# Sequence Changes in a Minibinder Against a MafI Family Immunity Protein

The target is a MafI family immunity protein from Planctomycetia; the sequence shown may be one domain of it. Immunity proteins protect bacteria from toxins. Every structure and every outcome below is computed, not measured, and whether any of these designs really binds is unknown.

Target sequence: MQLADRIKHIGNQFVDRIDPQVISDAVEYADFSECKLAVEMLCDQLFEYDVPITSDEFLQFQQLAIETQADAERIETLHSLVRSSSP

Starting design, a 64-residue minibinder: MSPIEEFVFNSTIEELEELREAIPERMDQLLKARGFTKGMSIEEPDLKFAMLQVLRRLAELRSQ

Modelled complex:
Amino acid sequence: MQLADRIKHIGNQFVDRIDPQVISDAVEYADFSECKLAVEMLCDQLFEYDVPITSDEFLQFQQLAIETQADAERIETLHSLVRSSSP
Amino acid sequence: MSPIEEFVFNSTIEELEELREAIPERMDQLLKARGFTKGMSIEEPDLKFAMLQVLRRLAELRSQ
């Protein structure tokens, strides 16, 4: 699976948790080979809107950040959004 | 048509390539200076939108 397709698949996981247009705009960068920027924009929007994520989703972002050379500090902001146990 | 869209439409490929490099650097500078706090996307929506327009326009011009 190409890197751009993986970014779009991961972004699509959030369309029921945040405005789908926000996701669409963020992942569009991957269509222009700006995969690093796409990952960073996804992270920024999830953080801005306080979108809850799972630990598996966070791991996916960490793996994407390595592959796209996205800023690890940006990805680490998502750690605060992880809801690995509701209570 | 927004002013950003008009500017990008009238830009040359050389100008767009310069913007493609400059805009992400500017966004990163602003994020690093402010920290990762709520509201940071408010000041960046214009830069994010502009970058997307630059990329779309470059793709159009390159596909001739």

The starting design places helix 2, the following loop and helix 3 against the target. In helix 3, binder L52, M51, L55 and A59 form a largely nonpolar strip against target E28, Y29, F32, E34 and L37. Beside it, binder R56 pairs with target E28, and binder K48 meets target Y29 and M41. In helix 2, binder R20 forms a salt bridge with target E34, M27 rests against L37, D28 pairs with R74 but lies near the like-charged D71, L31 touches R74, and K32 pairs with D71. In the loop, binder F36 covers target E73, R74 and T77, K38 reaches the F47 backbone, E48 and D50, and the backbone of G39 hydrogen-bonds to E48. This design is the first reference. Each step applies its substitutions to the current reference.

## Step 1: R20W/F36W

R20W/F36W is predicted to bind far worse, and the reference stays. In the reference, binder R20 forms a salt bridge with target E34, and F36 lies against E73, R74 and T77. The variant has no reliably predicted placement, so its new contacts cannot be read. Tryptophan keeps an aromatic ring at position 36 but carries no charge at position 20, so the loss of the pairing with E34 may contribute.

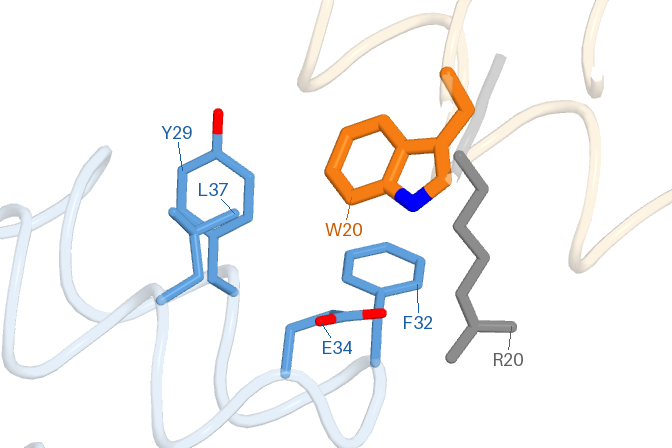
Close-up of R20W, with the old side chain in gray, the new one in orange and target residues Y29, F32, E34 and L37 in blue. In every panel, a dashed line is a polar contact in that particular model; a bond that most other predictions lack is treated as absent in the text.

## Step 2: R20W/M51V

The pair R20W/M51V comes out far behind in the prediction, leaving the reference unchanged. Binder M51, in helix 3, lies against target Y29, E34 and L37, while R20 again supplies the charge opposite E34. The variant's position on the target is too uncertain to interpret. Valine is nonpolar but smaller than methionine, and probably fills less of the space beside Y29 and L37.

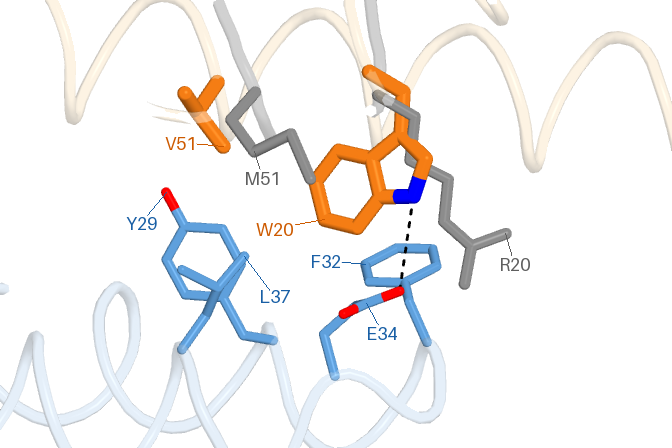
Close-up of R20W and M51V near target residues Y29, F32, E34 and L37.

## Step 3: D28S/L55S

D28S/L55S is predicted to destabilize the complex strongly; the reference is retained. Binder D28 forms a salt bridge with target R74, though it also sits near the acidic D71. Binder L55 rests in the helix 3 strip against Y29, F32 and E34. No dependable pose emerges for the variant. One plausible reason is that serine, small and polar, is a poor replacement for leucine beside the aromatic rings of Y29 and F32.

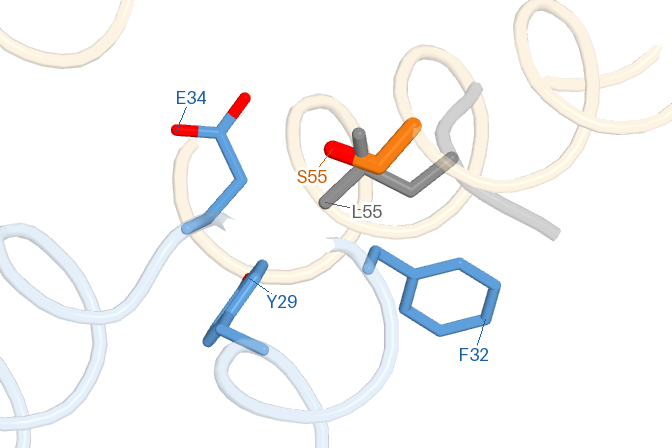
Close-up of L55S near target residues Y29, F32 and E34.

## Step 4: R20M/R56L

With R20M/R56L, predicted binding is far worse, and the reference is kept. Both substitutions remove a positive charge facing an acid: binder R20 pairs with target E34, and binder R56 pairs with E28 while also lying against F32. Methionine and leucine can offer nonpolar contact but no salt bridge, which probably matters here. The variant's own contacts remain unresolved.

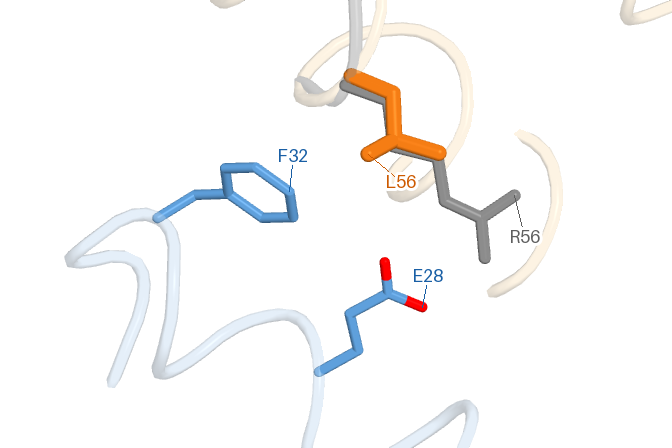
Close-up of R56L near target residues E28 and F32, with the variant laid onto the earlier design's pose.

## Step 5: K48L/M51L

K48L/M51L comes out behind in the prediction, a plain loss rather than a large one, so the reference stands. Binder K48 lies against target M41, and its backbone hydrogen-bonds to Y29; M51 covers Y29, E34 and L37. Both replacements are nonpolar, and one of them simply exchanges one nonpolar side chain for another. With no trustworthy pose for the variant, the contacts do not explain the result.

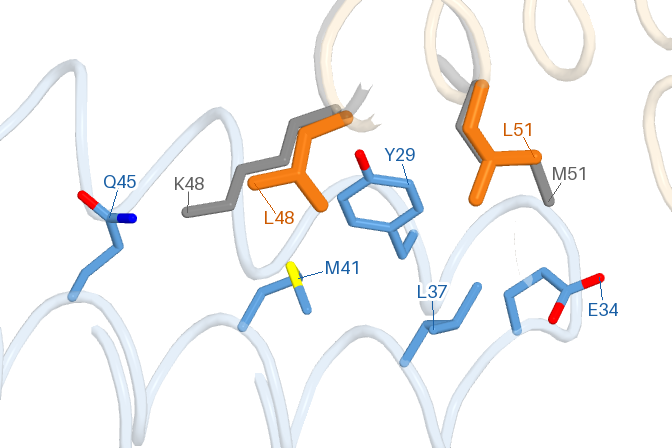
Close-up of K48L and M51L near target residues Y29, E34, L37, M41 and Q45.

## Step 6: G39Y/M40H

G39Y/M40H is predicted to bind about as well as the reference, which is not replaced. In the loop, G39 gives a backbone hydrogen bond to target E48, and M40 has only slight contact with D44 and E48. In the variant, Y39 has no lasting contact, while H40 hydrogen-bonds to E48 and lies against it. Elsewhere, binder L52 gains contact with D25, and R56 gains a salt bridge with D25. These gains may offset the lost contact at position 39.

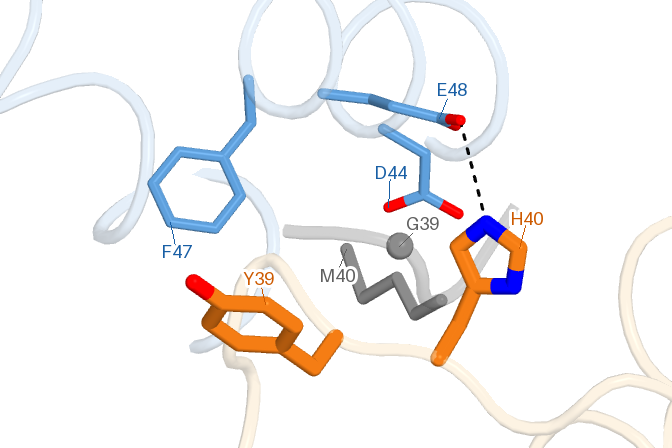
Close-up of G39Y and M40H near target residues D44, F47 and E48.

## Step 7: K38Q/L55T

The substitutions K38Q/L55T are predicted to bind far worse, and the reference remains. Binder K38 hydrogen-bonds to the target F47 backbone, lies along E48 and forms a salt bridge with D50; L55 touches Y29, F32 and E34. The variant cannot be placed with confidence. Glutamine is polar but uncharged, so it cannot replace the salt bridge with D50, a likely part of the loss.

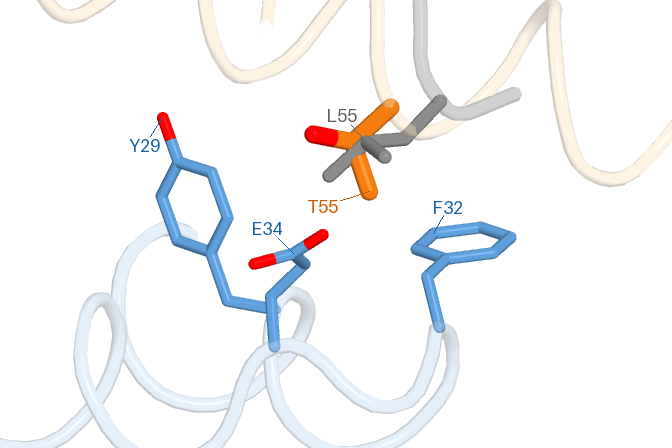
Close-up of L55T near target residues Y29, F32 and E34.

## Step 8: K38R/M40Q

K38R/M40Q comes out ahead in the prediction and becomes the new reference. Binder R38 keeps the hydrogen bond to the F47 backbone and the salt bridge with D50, and now lies against F47, E48 and D50. Q40 replaces M40's slight contact with closer contact to E48 and a hydrogen bond from its backbone, not its side chain. M27 also reaches M41, and L52 reaches D25. Keeping the positive charge beside acidic E48 and D50 probably helps, but the pair does not show which substitution matters more.

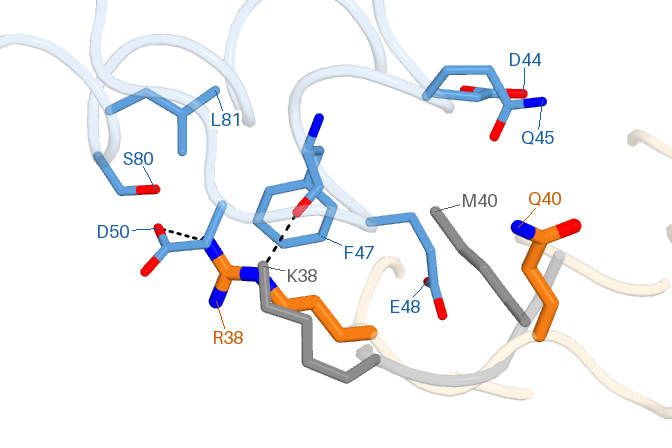
Close-up of K38R and M40Q near target residues D44, Q45, F47, E48, D50, S80 and L81.

## Step 9: F36R/L52H

F36R/L52H is predicted to bind worse than the new reference, so that reference stays. Binder F36 lies against target E73 and R74, whereas R36 has only slight contact with F47 and T77. L52 touches D25 and E28; H52 gains hydrogen bonds to the D25 backbone, E28 and Y29. Meanwhile, M27 loses M41, and R38 loses its hydrogen bond to F47 and its contact with E48. The new polar contacts apparently do not compensate for F36's lost nonpolar surface.

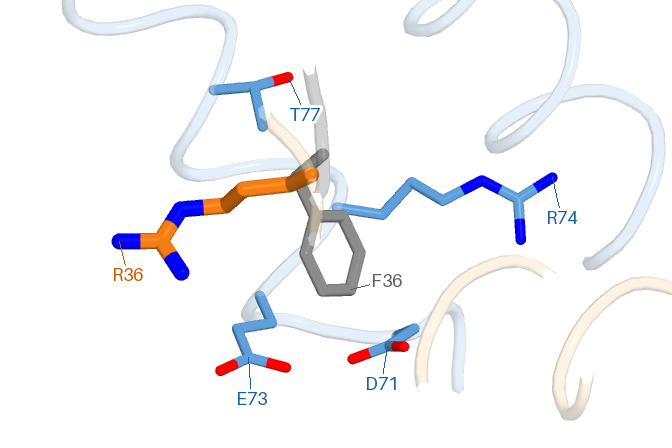
Close-up of F36R near target residues D71, E73, R74 and T77.

## Step 10: Q40D/K48A

In the prediction, Q40D/K48A comes out behind, and the reference is unchanged. Binder Q40 has a backbone hydrogen bond to target E48 and lies against it; D40 keeps no steady contact. A48 retains the backbone hydrogen bond to Y29 but loses M41. Binder K32 gains a salt bridge with D71, evidently not enough to compensate. Repulsion between D40 and the like-charged E48 is a plausible contributor.

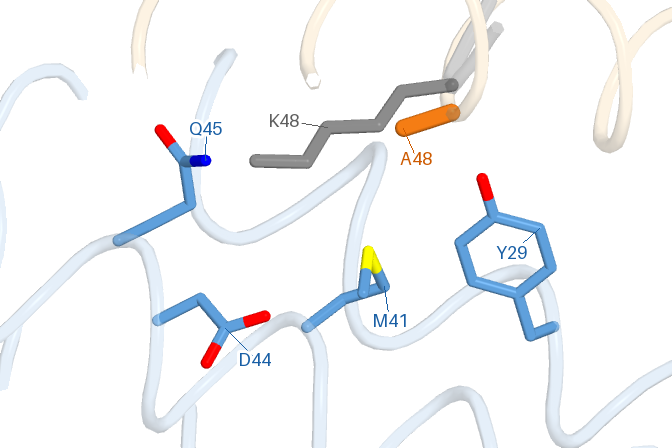
Close-up of K48A near target residues Y29, M41, D44 and Q45.

## Step 11: L31M/K48Q

L31M/K48Q is predicted to stabilize the complex and becomes the reference. In helix 2, M31 keeps L31's contact with target R74 and adds D44. In helix 3, Q48 keeps the backbone hydrogen bond to Y29 and the contact with M41, and adds a hydrogen bond to Q45. The salt bridge between binder D28 and target R74 also reappears. Glutamine's polar side chain suits Q45, which may help, though the share owed to each substitution is unknown.

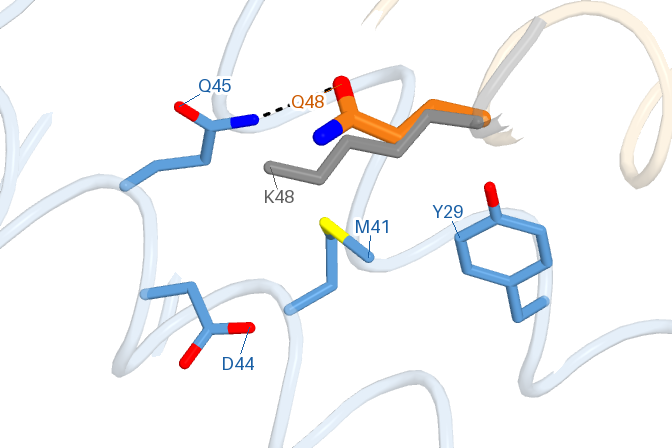
Close-up of K48Q near target residues Y29, M41, D44 and Q45.

## Step 12: R20H/R38M

R20H/R38M is predicted to bind far worse, and the reference holds. Binder H20 replaces R20's salt bridge with E34 by a hydrogen bond and close contact. M38 still touches F47 and D50, but loses E48, the hydrogen bond to the F47 backbone and the salt bridge with D50. P24 gains L37, while L52 loses Y29. Methionine's lack of charge at this acidic patch is a likely factor.

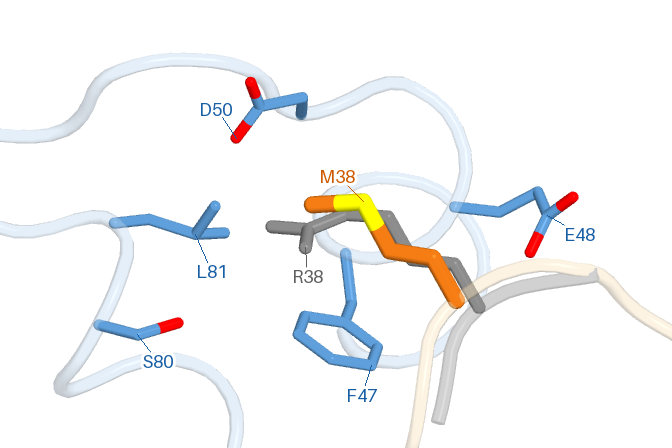
Close-up of R38M near target residues F47, E48, D50, S80 and L81.

## Step 13: R38Y/L52Y

R38Y/L52Y comes out far behind in the prediction; the reference is kept. Binder R38 holds the loop to F47, E48 and D50, and L52 lies against D25, E28 and Y29. The variant has no dependable placement. Tyrosine cannot supply arginine's positive charge opposite D50, which may account for part of the loss.

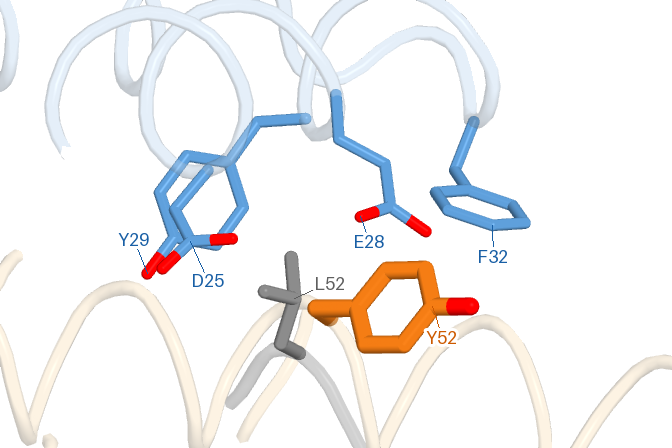
Close-up of L52Y near target residues D25, E28, Y29 and F32, with the variant laid onto the earlier design's pose.

## Step 14: R34F/L52M

For R34F/L52M, the prediction is far worse binding, and the reference remains. Binder R34, in helix 2, has only slight contact with target E48, while L52 sits against D25, E28 and Y29. Methionine is nonpolar like leucine, and the variant's pose is unreliable, so the contacts leave this large loss unexplained.

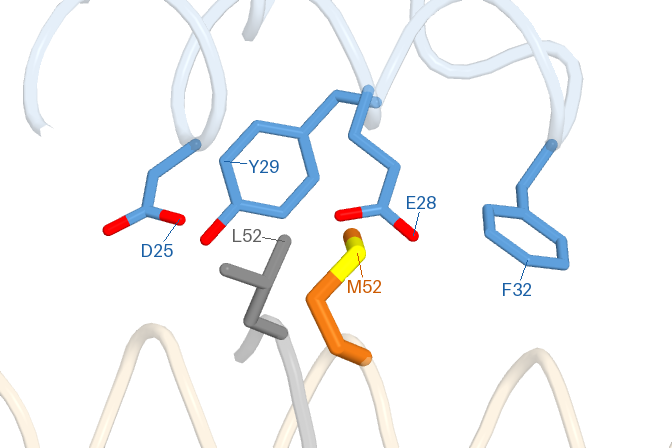
Close-up of L52M near target residues D25, E28, Y29 and F32.

## Step 15: P3E/D46I

P3E/D46I is predicted to bind better and becomes the reference. Neither binder position, in helix 1 or helix 3, has steady contact with the target before or after the change. The interface therefore does not explain the gain; an effect within the binder is possible but not shown.

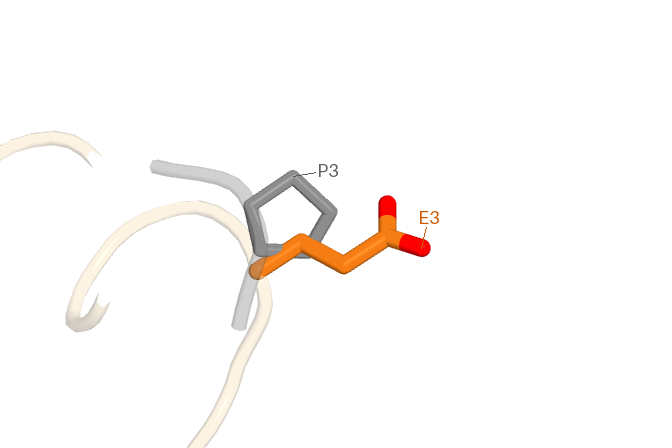
Close-up of P3E, with no target residue close enough to be drawn.

## Step 16: M51A/L55E

M51A/L55E is predicted to destabilize the complex strongly, so the reference stays. Binder M51 lies against target Y29 and L37, and L55 against Y29, F32 and E34. No reliable pose is available for the variant. Glutamate places a negative charge near target E34 and among aromatic rings, a likely source of trouble.

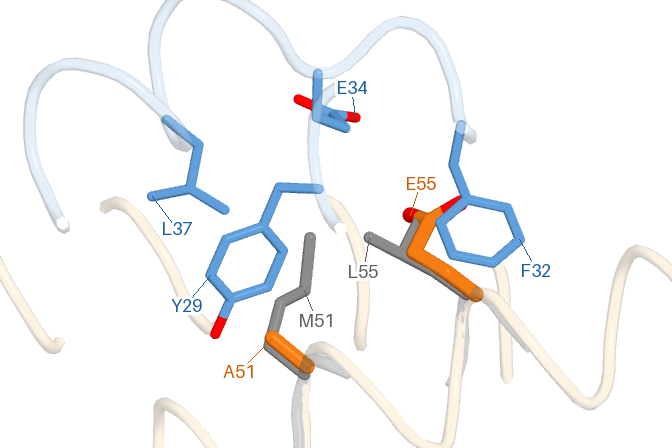
Close-up of M51A and L55E near target residues Y29, F32, E34 and L37, with the variant laid onto the earlier design's pose.

## The final design

The best design is the reference set at step 15, carrying P3E, L31M, K38R, M40Q, D46I and K48Q. It is predicted to bind far better than the starting design, with a confidently modelled interface.

Final design: MSEIEEFVFNSTIEELEELREAIPERMDQLMKARGFTRGQSIEEPILQFAMLQVLRRLAELRSQ

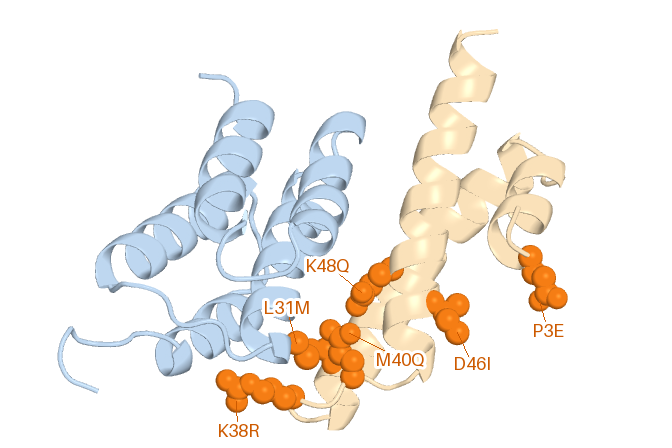
The whole final complex, with the target in pale blue, the binder in pale orange and the side chains that differ from the start as orange spheres.

## What this target wants from a binder

The predictions favor a nonpolar helix 3 strip against target Y29, F32 and L37. Leucine is the best-supported choice at binder position 55, where serine, threonine and glutamate all appear in strongly losing pairs. Methionine at 51 and leucine at 52 are also favored over everything tried there, including other nonpolar side chains, so hydrophobicity alone is not a sufficient guide.

The loop favors a positive charge at 38, facing E48 and D50: lysine serves, and arginine belongs to an improving pair, while uncharged replacements appear only in strongly losing ones. At 36, phenylalanine against E73 and R74 is favored over the tryptophan and arginine tried. Glutamine at 40 and 48 fits the polar surroundings of E48 and Q45. Arginine at 56 matches E28. Arginine at 20 is also favored over its replacements, although its pairing with E34 is not among the final design's confident contacts.

The patterns to avoid are polar or acidic side chains within the nonpolar strip, added negative charge near E48 or E34, and loss of positive charge opposite the target's acids. Because substitutions always came in pairs, these lessons remain tentative for any single position, and the gain from P3E/D46I shows that a predicted improvement need not come from a visible contact.